# A minibinder against a Mov34/MPN/PAD-1 family protein

The surface we will look at is a mostly helical patch on a Mov34/MPN/PAD-1 family protein from Myxococcia, where leucine, tyrosine, proline and methionine lie among charged side chains.

Here is the target: MLNAHEILQQPAIRAQVDAHAMAWFPRECCGLLVEGPDGAEAVLLENLADKYHALDPETYPRQAEIAYILNPLKIMAQEEAGRRVVAIFHSHCGYGSYFSQEDIEQALAPRFEPDEPAQPRYPGVEYVVLNAHAEGVRGYRSFRFDDASGAFVESSRHGDIRGSKEQG

And here is the 63-residue starting binder: NKFKTDKDKAALVKQGKQAEKDGELDEFIEFLEEEADTTEDPQLAFAIIEAVVEIKMEQKLKQ

This is the structural model for those sequences.
Amino acid sequence: MLNAHEILQQPAIRAQVDAHAMAWFPRECCGLLVEGPDGAEAVLLENLADKYHALDPETYPRQAEIAYILNPLKIMAQEEAGRRVVAIFHSHCGYGSYFSQEDIEQALAPRFEPDEPAQPRYPGVEYVVLNAHAEGVRGYRSFRFDDASGAFVESSRHGDIRGSKEQG
Amino acid sequence: NKFKTDKDKAALVKQGKQAEKDGELDEFIEFLEEEADTTEDPQLAFAIIEAVVEIKMEQKLKQ
């Protein structure tokens, strides 16, 4: 079974993911990395953040420049087709590849009791944060949920992961 | 066509229960997913996505 970093080492997949991020820039992109019987592929998705913001700005105060929302039916469709969702990816536009508190909250399952242990919304799925800038995607980090610590931890990094503020 | 969209999630879930009784649930879900992909109306897209997630989760619990 491949992980997110191994999939992104495939040049055709990495190029497709980078192109998707650049097409959305300076808005965040999103999508999936999946593995099926015929190998791995990227699934390029629409970032719904602006549509959800327009619908209900109180519940969804962030716009696509700093947030992403994907259609969860696209995740379910991969599983129904017999493919494994390896990772959810999105881009940060100039902010660097850190896994923000907002990203963490989106990646966790809702809790019904306040003392329940943290659980991932999608068990076994990694998260990739692409470091997009005006000239291209400079690198990425990936994160996985660590059951022992009950938190997301970095699982890989590649290239330049820093935001513009950190560089300057 | 025999299926209709609705911006009310509860109405869509109710239609799904009826489609299931009629043996047409898969066709109804396909109709809704196509509508969610093609609509430019965020309210409709949101209602469909939430309704289909609920329908699929309920089906998963029956298995």
């Amino acid at each position: 079974m491949l992980n997110a970093h191994e999939i992104l080492q495939q040049p055709a997949i990495r190029a497709q993911v980078d192109a998707h991020a650049m097409a959305w820039f300076p808005r965040e992109c999103c999508g999936l990395l999946v593995e099926g019987p015929d190998g791995a592929e990227a699934v390029l998705l629409e970032n719904l953040a602006d549509k959800y913001h327009a619908l209900d700005p109180e519940t969804y105060p962030r716009q696509a420049e700093i947030a992403y929302i994907l259609n969860p039916l696209k995740i379910m469709a991969q599983e129904e087709a017999g493919r494994r969702v390896v990772a959810i990816f999105h881009s940060h536009c100039g902010y660097g590849s850190y896994f923000s508190q907002e990203d963490i909250e989106q990646a966790l399952a809702p809790r019904f009791e306040p003392d329940e242990p943290a659980q991932p919304r999608y068990p076994g799925v990694e998260y990739v944060v692409l470091n997009a800038h005006a000239e291209g995607v400079r690198g990425y980090r990936s994160f996985r949920f660590d059951d022992a610590s009950g938190a997301f931890v970095e699982s890989s990094r590649h290239g330049d992961i820093r935001g513009s503020k950190e560089q300057g | 066509n025999k299926f209709k969209t609705d911006k009310d999630k509860a109405a869509l879930v109710k239609q799904g229960k009826q489609a299931e009784k009629d043996g047409e649930l898969d066709e109804f879900i396909e109709f809704l997913e196509e509508e969610a992909d093609t609509t430019e109306d965020p309210q409709l897209a949101f209602a469909i996505i939430e309704a289909v997630v609920e329908i699929k989760m309920e089906q998963k619990l029956k298995q």

The binder laid its third helix across this patch, with its second helix alongside. Both the structures and the verdicts on binding came from computation, with nothing measured. Each trial mutated the best design so far, which I will call the reference, and only improvements were carried forward.

## Along the third helix

Trial 1 was Ile49Val, and with it in place the binder was predicted to underperform the reference. The binder's Ile49 had rested against the target's Asn71, Pro72 and Leu73, whereas the variant had no reliable placement. Valine is one carbon smaller and probably filled that space less well.

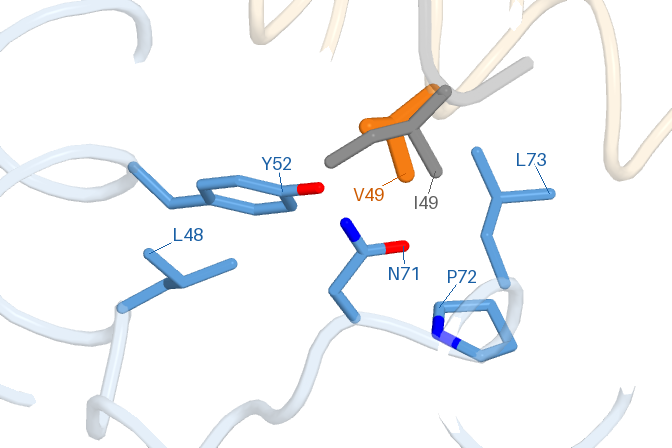
Ile49Val near the target's Asn71, Pro72 and Leu73, with the old side chain gray, the new one orange and target residues blue. In every panel, a dashed line is a polar contact in that particular model; the description keeps to bonds found in a majority of the models.

Trial 2 paired Ile49Val with Lys56Phe, making the binder inferior to the reference in computed binding. The binder's Lys56 had touched the target's Met76 and formed a salt bridge with its Glu80, which phenylalanine cannot do. No dependable complex emerged, but Ile49Val alone had already had that effect.

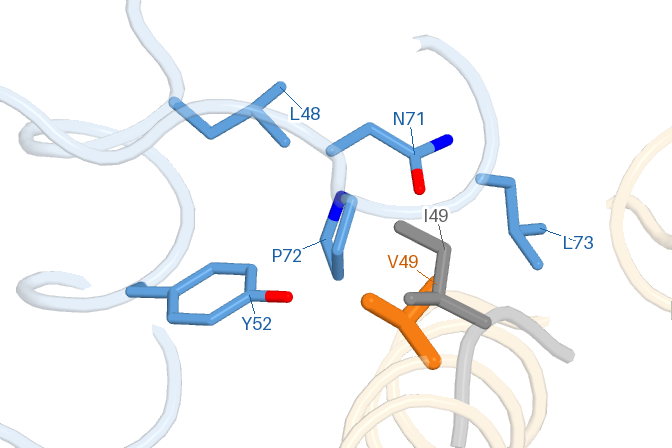
Ile49Val in trial 2, beside the target's Asn71, Pro72 and Leu73.

In trial 3, the Ile49Leu variant performed worse than the reference in the predictions. Its position on the target was uncertain. Leucine matches isoleucine in size but branches differently, so the fit against target residues 71 to 73 seemed to depend on shape too.

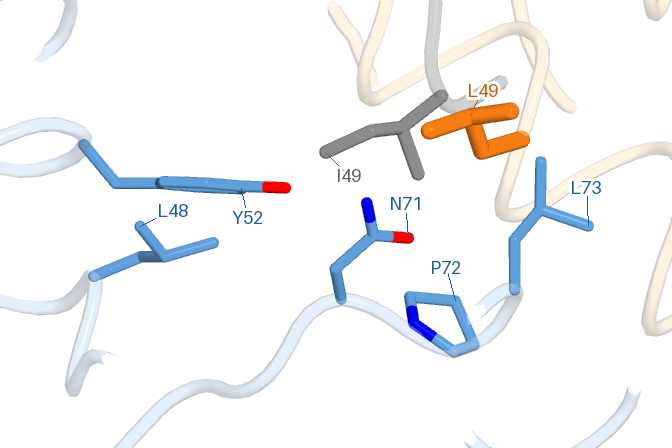
Ile49Leu beside the target's Asn71, Pro72 and Leu73.

When trial 4 applied Phe46Asp, predicted binding went down. The binder's Phe46 had lain against the target's Tyr52 and Leu55, and the variant found no convincing fit. A short, charged side chain was probably costly to bury against those largely nonpolar neighbours.

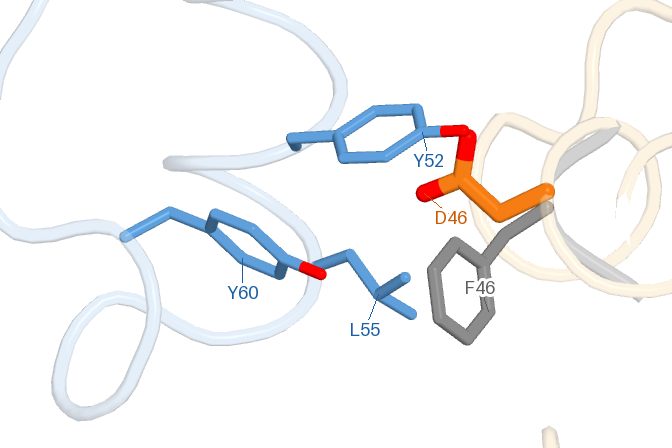
Phe46Asp laid onto the earlier design's pose, with the target's Tyr52, Leu55 and Tyr60.

With Phe46Val in place in trial 5, the modelled binder roughly matched the reference. Valine kept the contacts with the target's Tyr52 and Leu55, suggesting that they did not require a ring. Phenylalanine stayed.

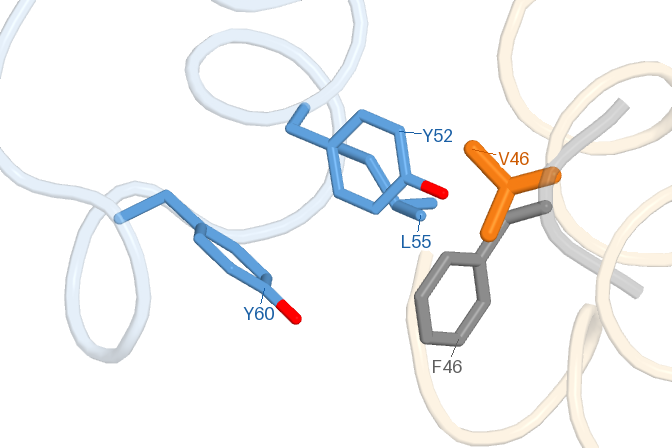
Phe46Val facing the target's Tyr52, Leu55 and Tyr60.

In trial 6, Val52Leu left the binder inferior to the reference in expected binding. The binder's Val52 had leaned on the target's Leu73, and the variant could not be placed with confidence. The longer leucine may have crowded that contact.

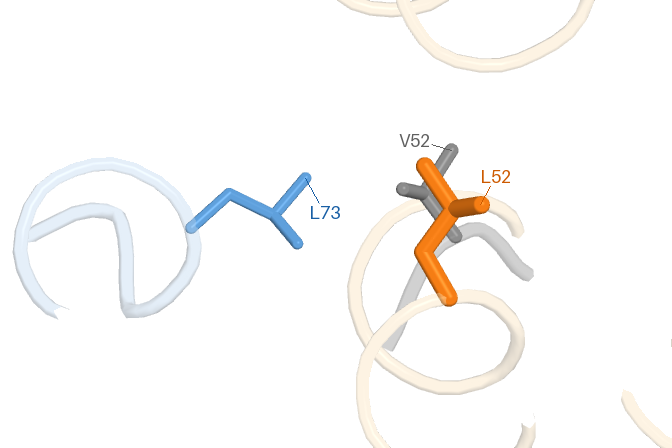
Val52Leu next to the target's Leu73.

## The second helix and the near end of the third

Trial 7 combined Glu30Ala and Pro42Val, and this variant was computed to perform better than the reference. Binder position 30, on the second helix, made no lasting target contact before or after. On the third helix, Pro42 had touched the target's Lys51, and Val42 reached Leu55 as well. That added nonpolar packing was a plausible reason, though neither mutation was tested alone. Both entered the reference.

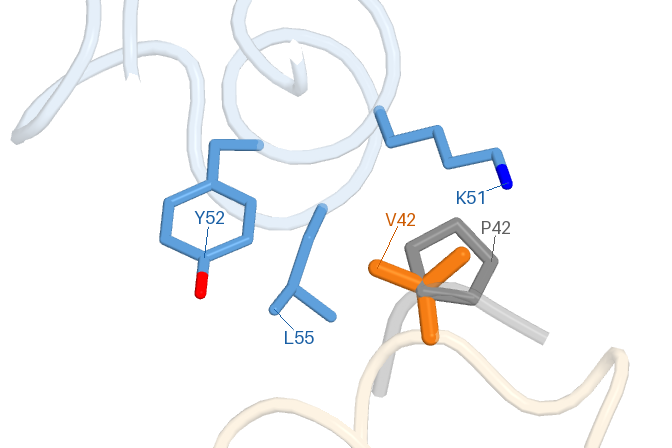
Pro42Val beside the target's Lys51, Tyr52 and Leu55.

When trial 8 introduced Asp37Ala, predicted binding fell sharply. Asp37, on the binder's second helix, had formed a salt bridge with the target's Lys74. Alanine has no charge to offer, which probably explains why the variant lacked a well-defined binding position.

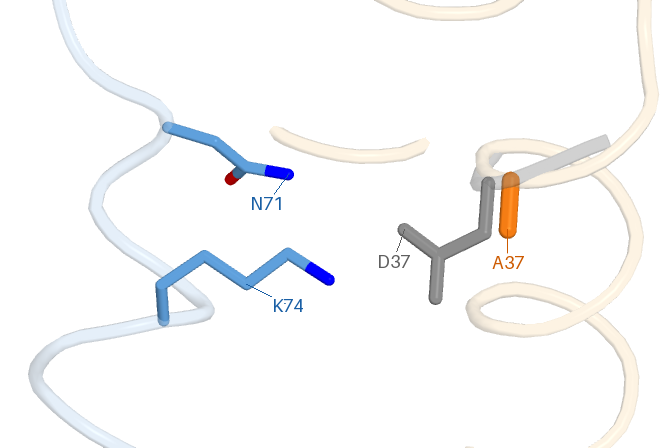
Asp37Ala laid onto the earlier design's pose, with the target's Asn71 and Lys74.

With Gln43His in trial 9, the binder was expected to underperform the reference. Its Gln43 had lain along the target's Leu55, while the variant's contacts were uncertain. Perhaps a rigid ring followed that surface less easily than a flexible chain.

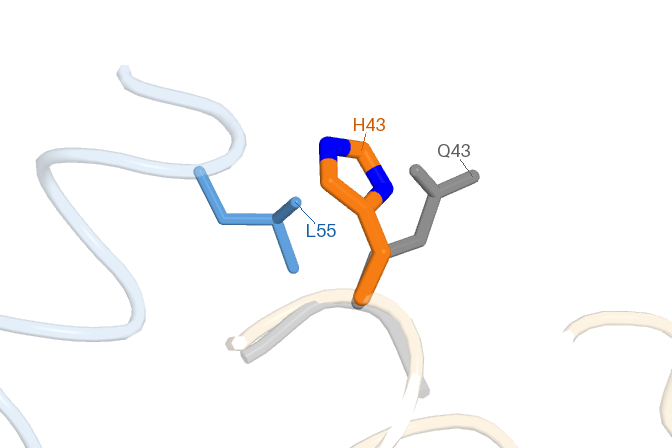
Gln43His next to the target's Leu55.

In trial 10, Asp37Gly and Val53Leu together made the binder far inferior to the reference in modelled binding. No reliable complex remained. Glycine gave up the charge facing the target's Lys74 and tends to loosen helices. Further along the binder, leucine enlarged a side chain that had fitted against the target's Pro72 and Leu73. Either could have contributed.

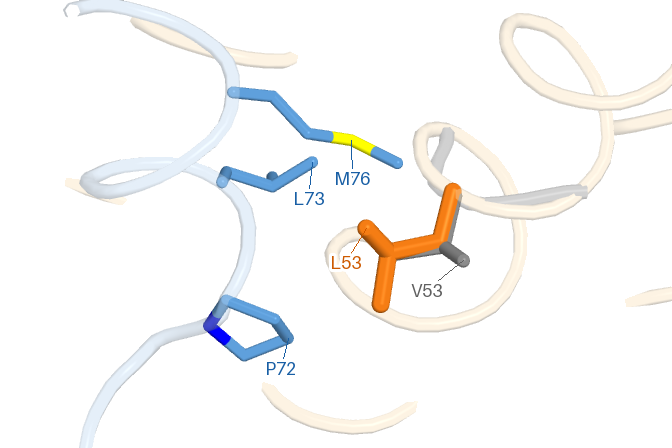
Val53Leu laid onto the earlier design's pose, with the target's Pro72, Leu73 and Met76.

In trial 11, the Gln43Glu variant performed better than the reference in the calculations. Glutamate has nearly glutamine's shape and touched the same target residue, Leu55. It added a negative charge but no salt bridge, so the contacts did not explain the gain. Glu43 was carried forward.

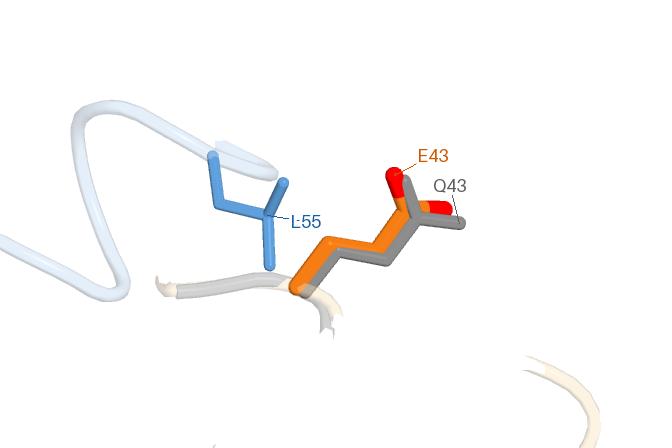
Gln43Glu next to the target's Leu55.

When trial 12 applied Glu43Asp and Val53Leu, computed binding dropped steeply. The variant had no trustworthy placement. The shorter aspartate may have fallen short of the target's Leu55, or leucine may have crowded its Pro72 and Leu73, but the two effects could not be separated.

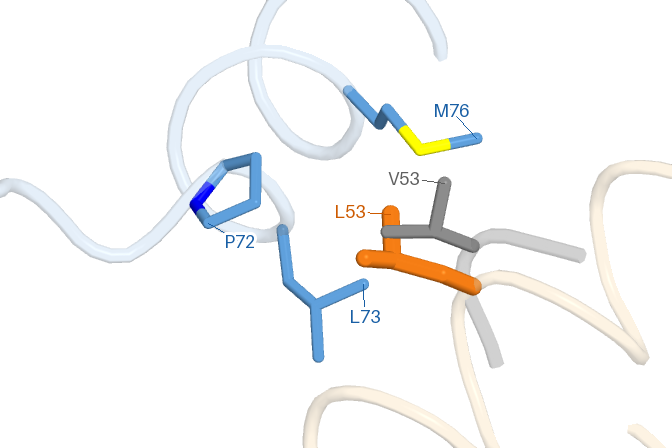
Val53Leu in trial 12, beside the target's Pro72, Leu73 and Met76.

## Around the target's Tyr52 and Lys74

With Phe46His in place in trial 13, the binder was predicted to outbind the reference by a wide margin. In that reference, Phe46 touched only the target's Tyr52. Histidine met Tyr52, Leu55 and the loop residue Tyr60, and formed a hydrogen bond to Tyr60. Its ring apparently combined packing with a polar bond that neither phenylalanine nor valine could supply. This design became the reference.

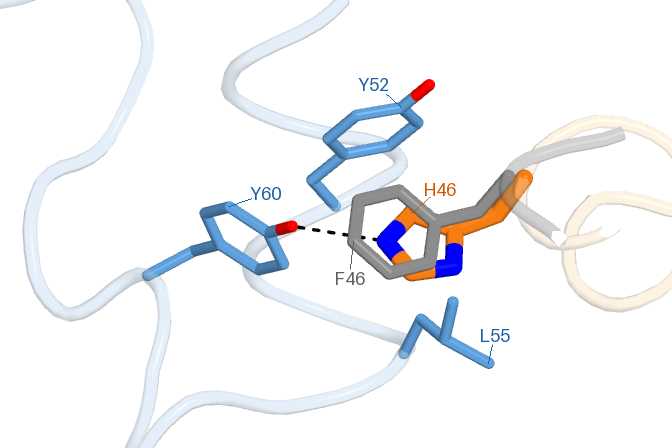
Phe46His among the target's Tyr52, Leu55 and Tyr60.

In trial 14, Asp37Asn made the binder far inferior to the reference in predicted binding. Asparagine resembles aspartate in shape but cannot form the salt bridge with the target's Lys74, and no convincing complex emerged. That pointed to the charge itself as the important feature.

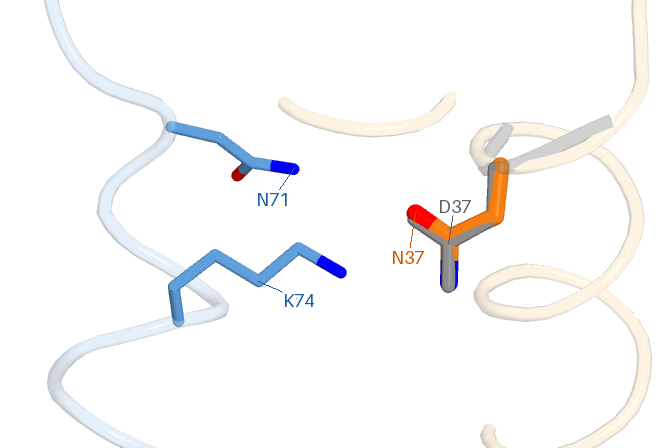
Asp37Asn laid onto the earlier design's pose, with the target's Asn71 and Lys74.

## Around the target's Leu73 and Leu55

In trial 15, the Glu33Asp variant was computed to perform far worse than the reference. Both side chains, on the binder's second helix, only grazed the target's Leu73. However, the binder's Val53 lost its own contact with Leu73. The damage may therefore have been indirect, though the contacts did not reveal how.

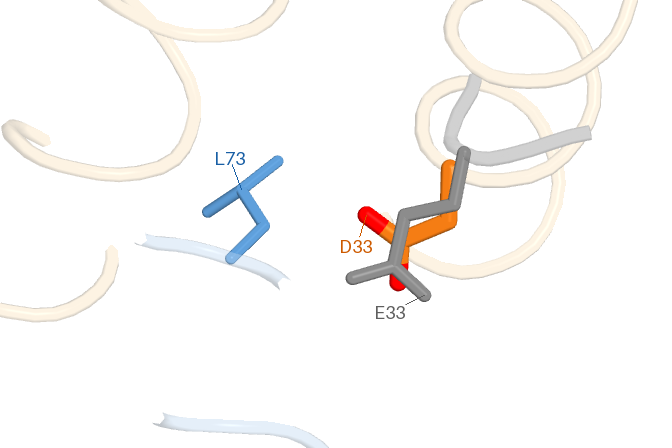
Glu33Asp near the target's Leu73.

When trial 16 introduced Val42Ile, expected binding went down. Isoleucine kept valine's contact with the target's Lys51 but traded Leu55 for Tyr52. Proline had also missed Leu55, which suggested that reaching it was part of valine's advantage.

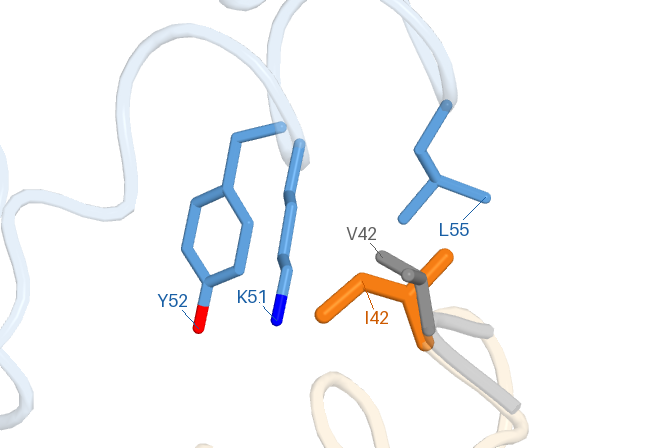
Val42Ile beside the target's Lys51, Tyr52 and Leu55.

With Asp37Leu and Val42Thr in trial 17, the modelled binder fell far behind the reference. Its placement was unresolved. Leucine removed the partner of the target's Lys74, while threonine brought a hydroxyl to where valine had met the target's Lys51 and Leu55. The lost charge could have sufficed, so threonine's effect remained unknown.

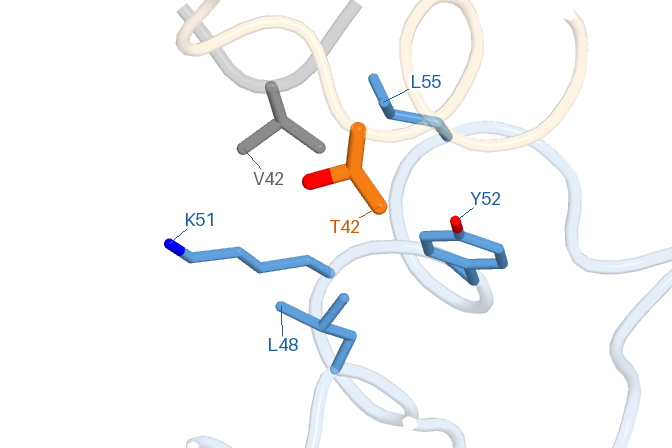
Val42Thr beside the target's Lys51, Tyr52 and Leu55.

In trial 18, Val53Ala left the binder far inferior to the reference in computed binding. Valine had covered the target's Pro72 and Leu73, and the variant had no dependable fit. Alanine's lone methyl group was probably too small to maintain that packing.

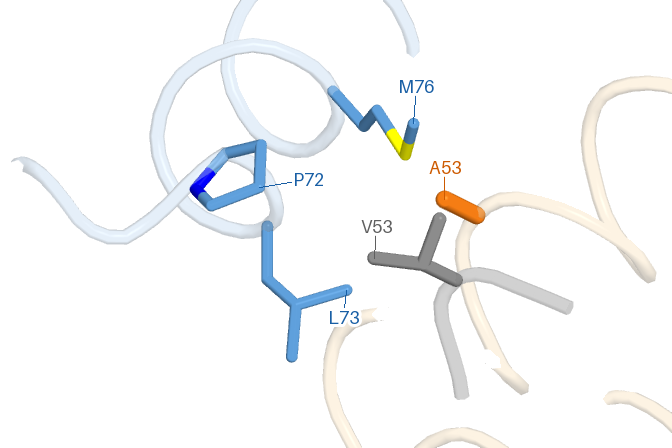
Val53Ala facing the target's Pro72, Leu73 and Met76.

## The interface as a whole

The best design came from trial 13, carried Glu30Ala, Pro42Val, Gln43Glu and Phe46His, and was predicted to bind far better than the start, with a confidently modelled interface.

Here is its sequence: NKFKTDKDKAALVKQGKQAEKDGELDEFIAFLEEEADTTEDVELAHAIIEAVVEIKMEQKLKQ

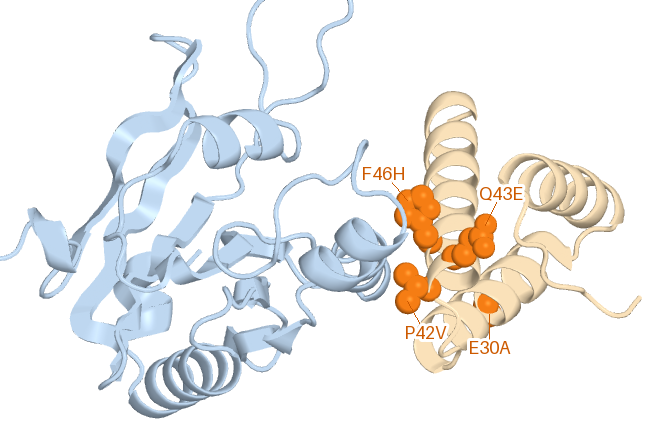
The whole final complex, with the target pale blue, the binder pale orange and side chains that differ from the start as orange spheres.

So what did this target want from a binder? The predictions favored a negative charge at binder position 37, opposite the target's Lys74. Around the target's Leu73, they favored the branched, nonpolar Ile49, Val52 and Val53, with glutamate kept at 33. Further along, the binder's Lys56 and Met57 covered the target's Met76, and Lys56 paired with its Glu80, though neither was tested alone.

Near the target's Leu55, the predictions preferred valine at binder position 42, glutamate at 43 and, especially, histidine at 46, able both to pack and to hydrogen-bond with the target's Tyr60. They argued against neutralizing position 37, shortening 33 or 53, reshaping 49, enlarging 52, and placing isoleucine at 42, histidine at 43 or aspartate at 46.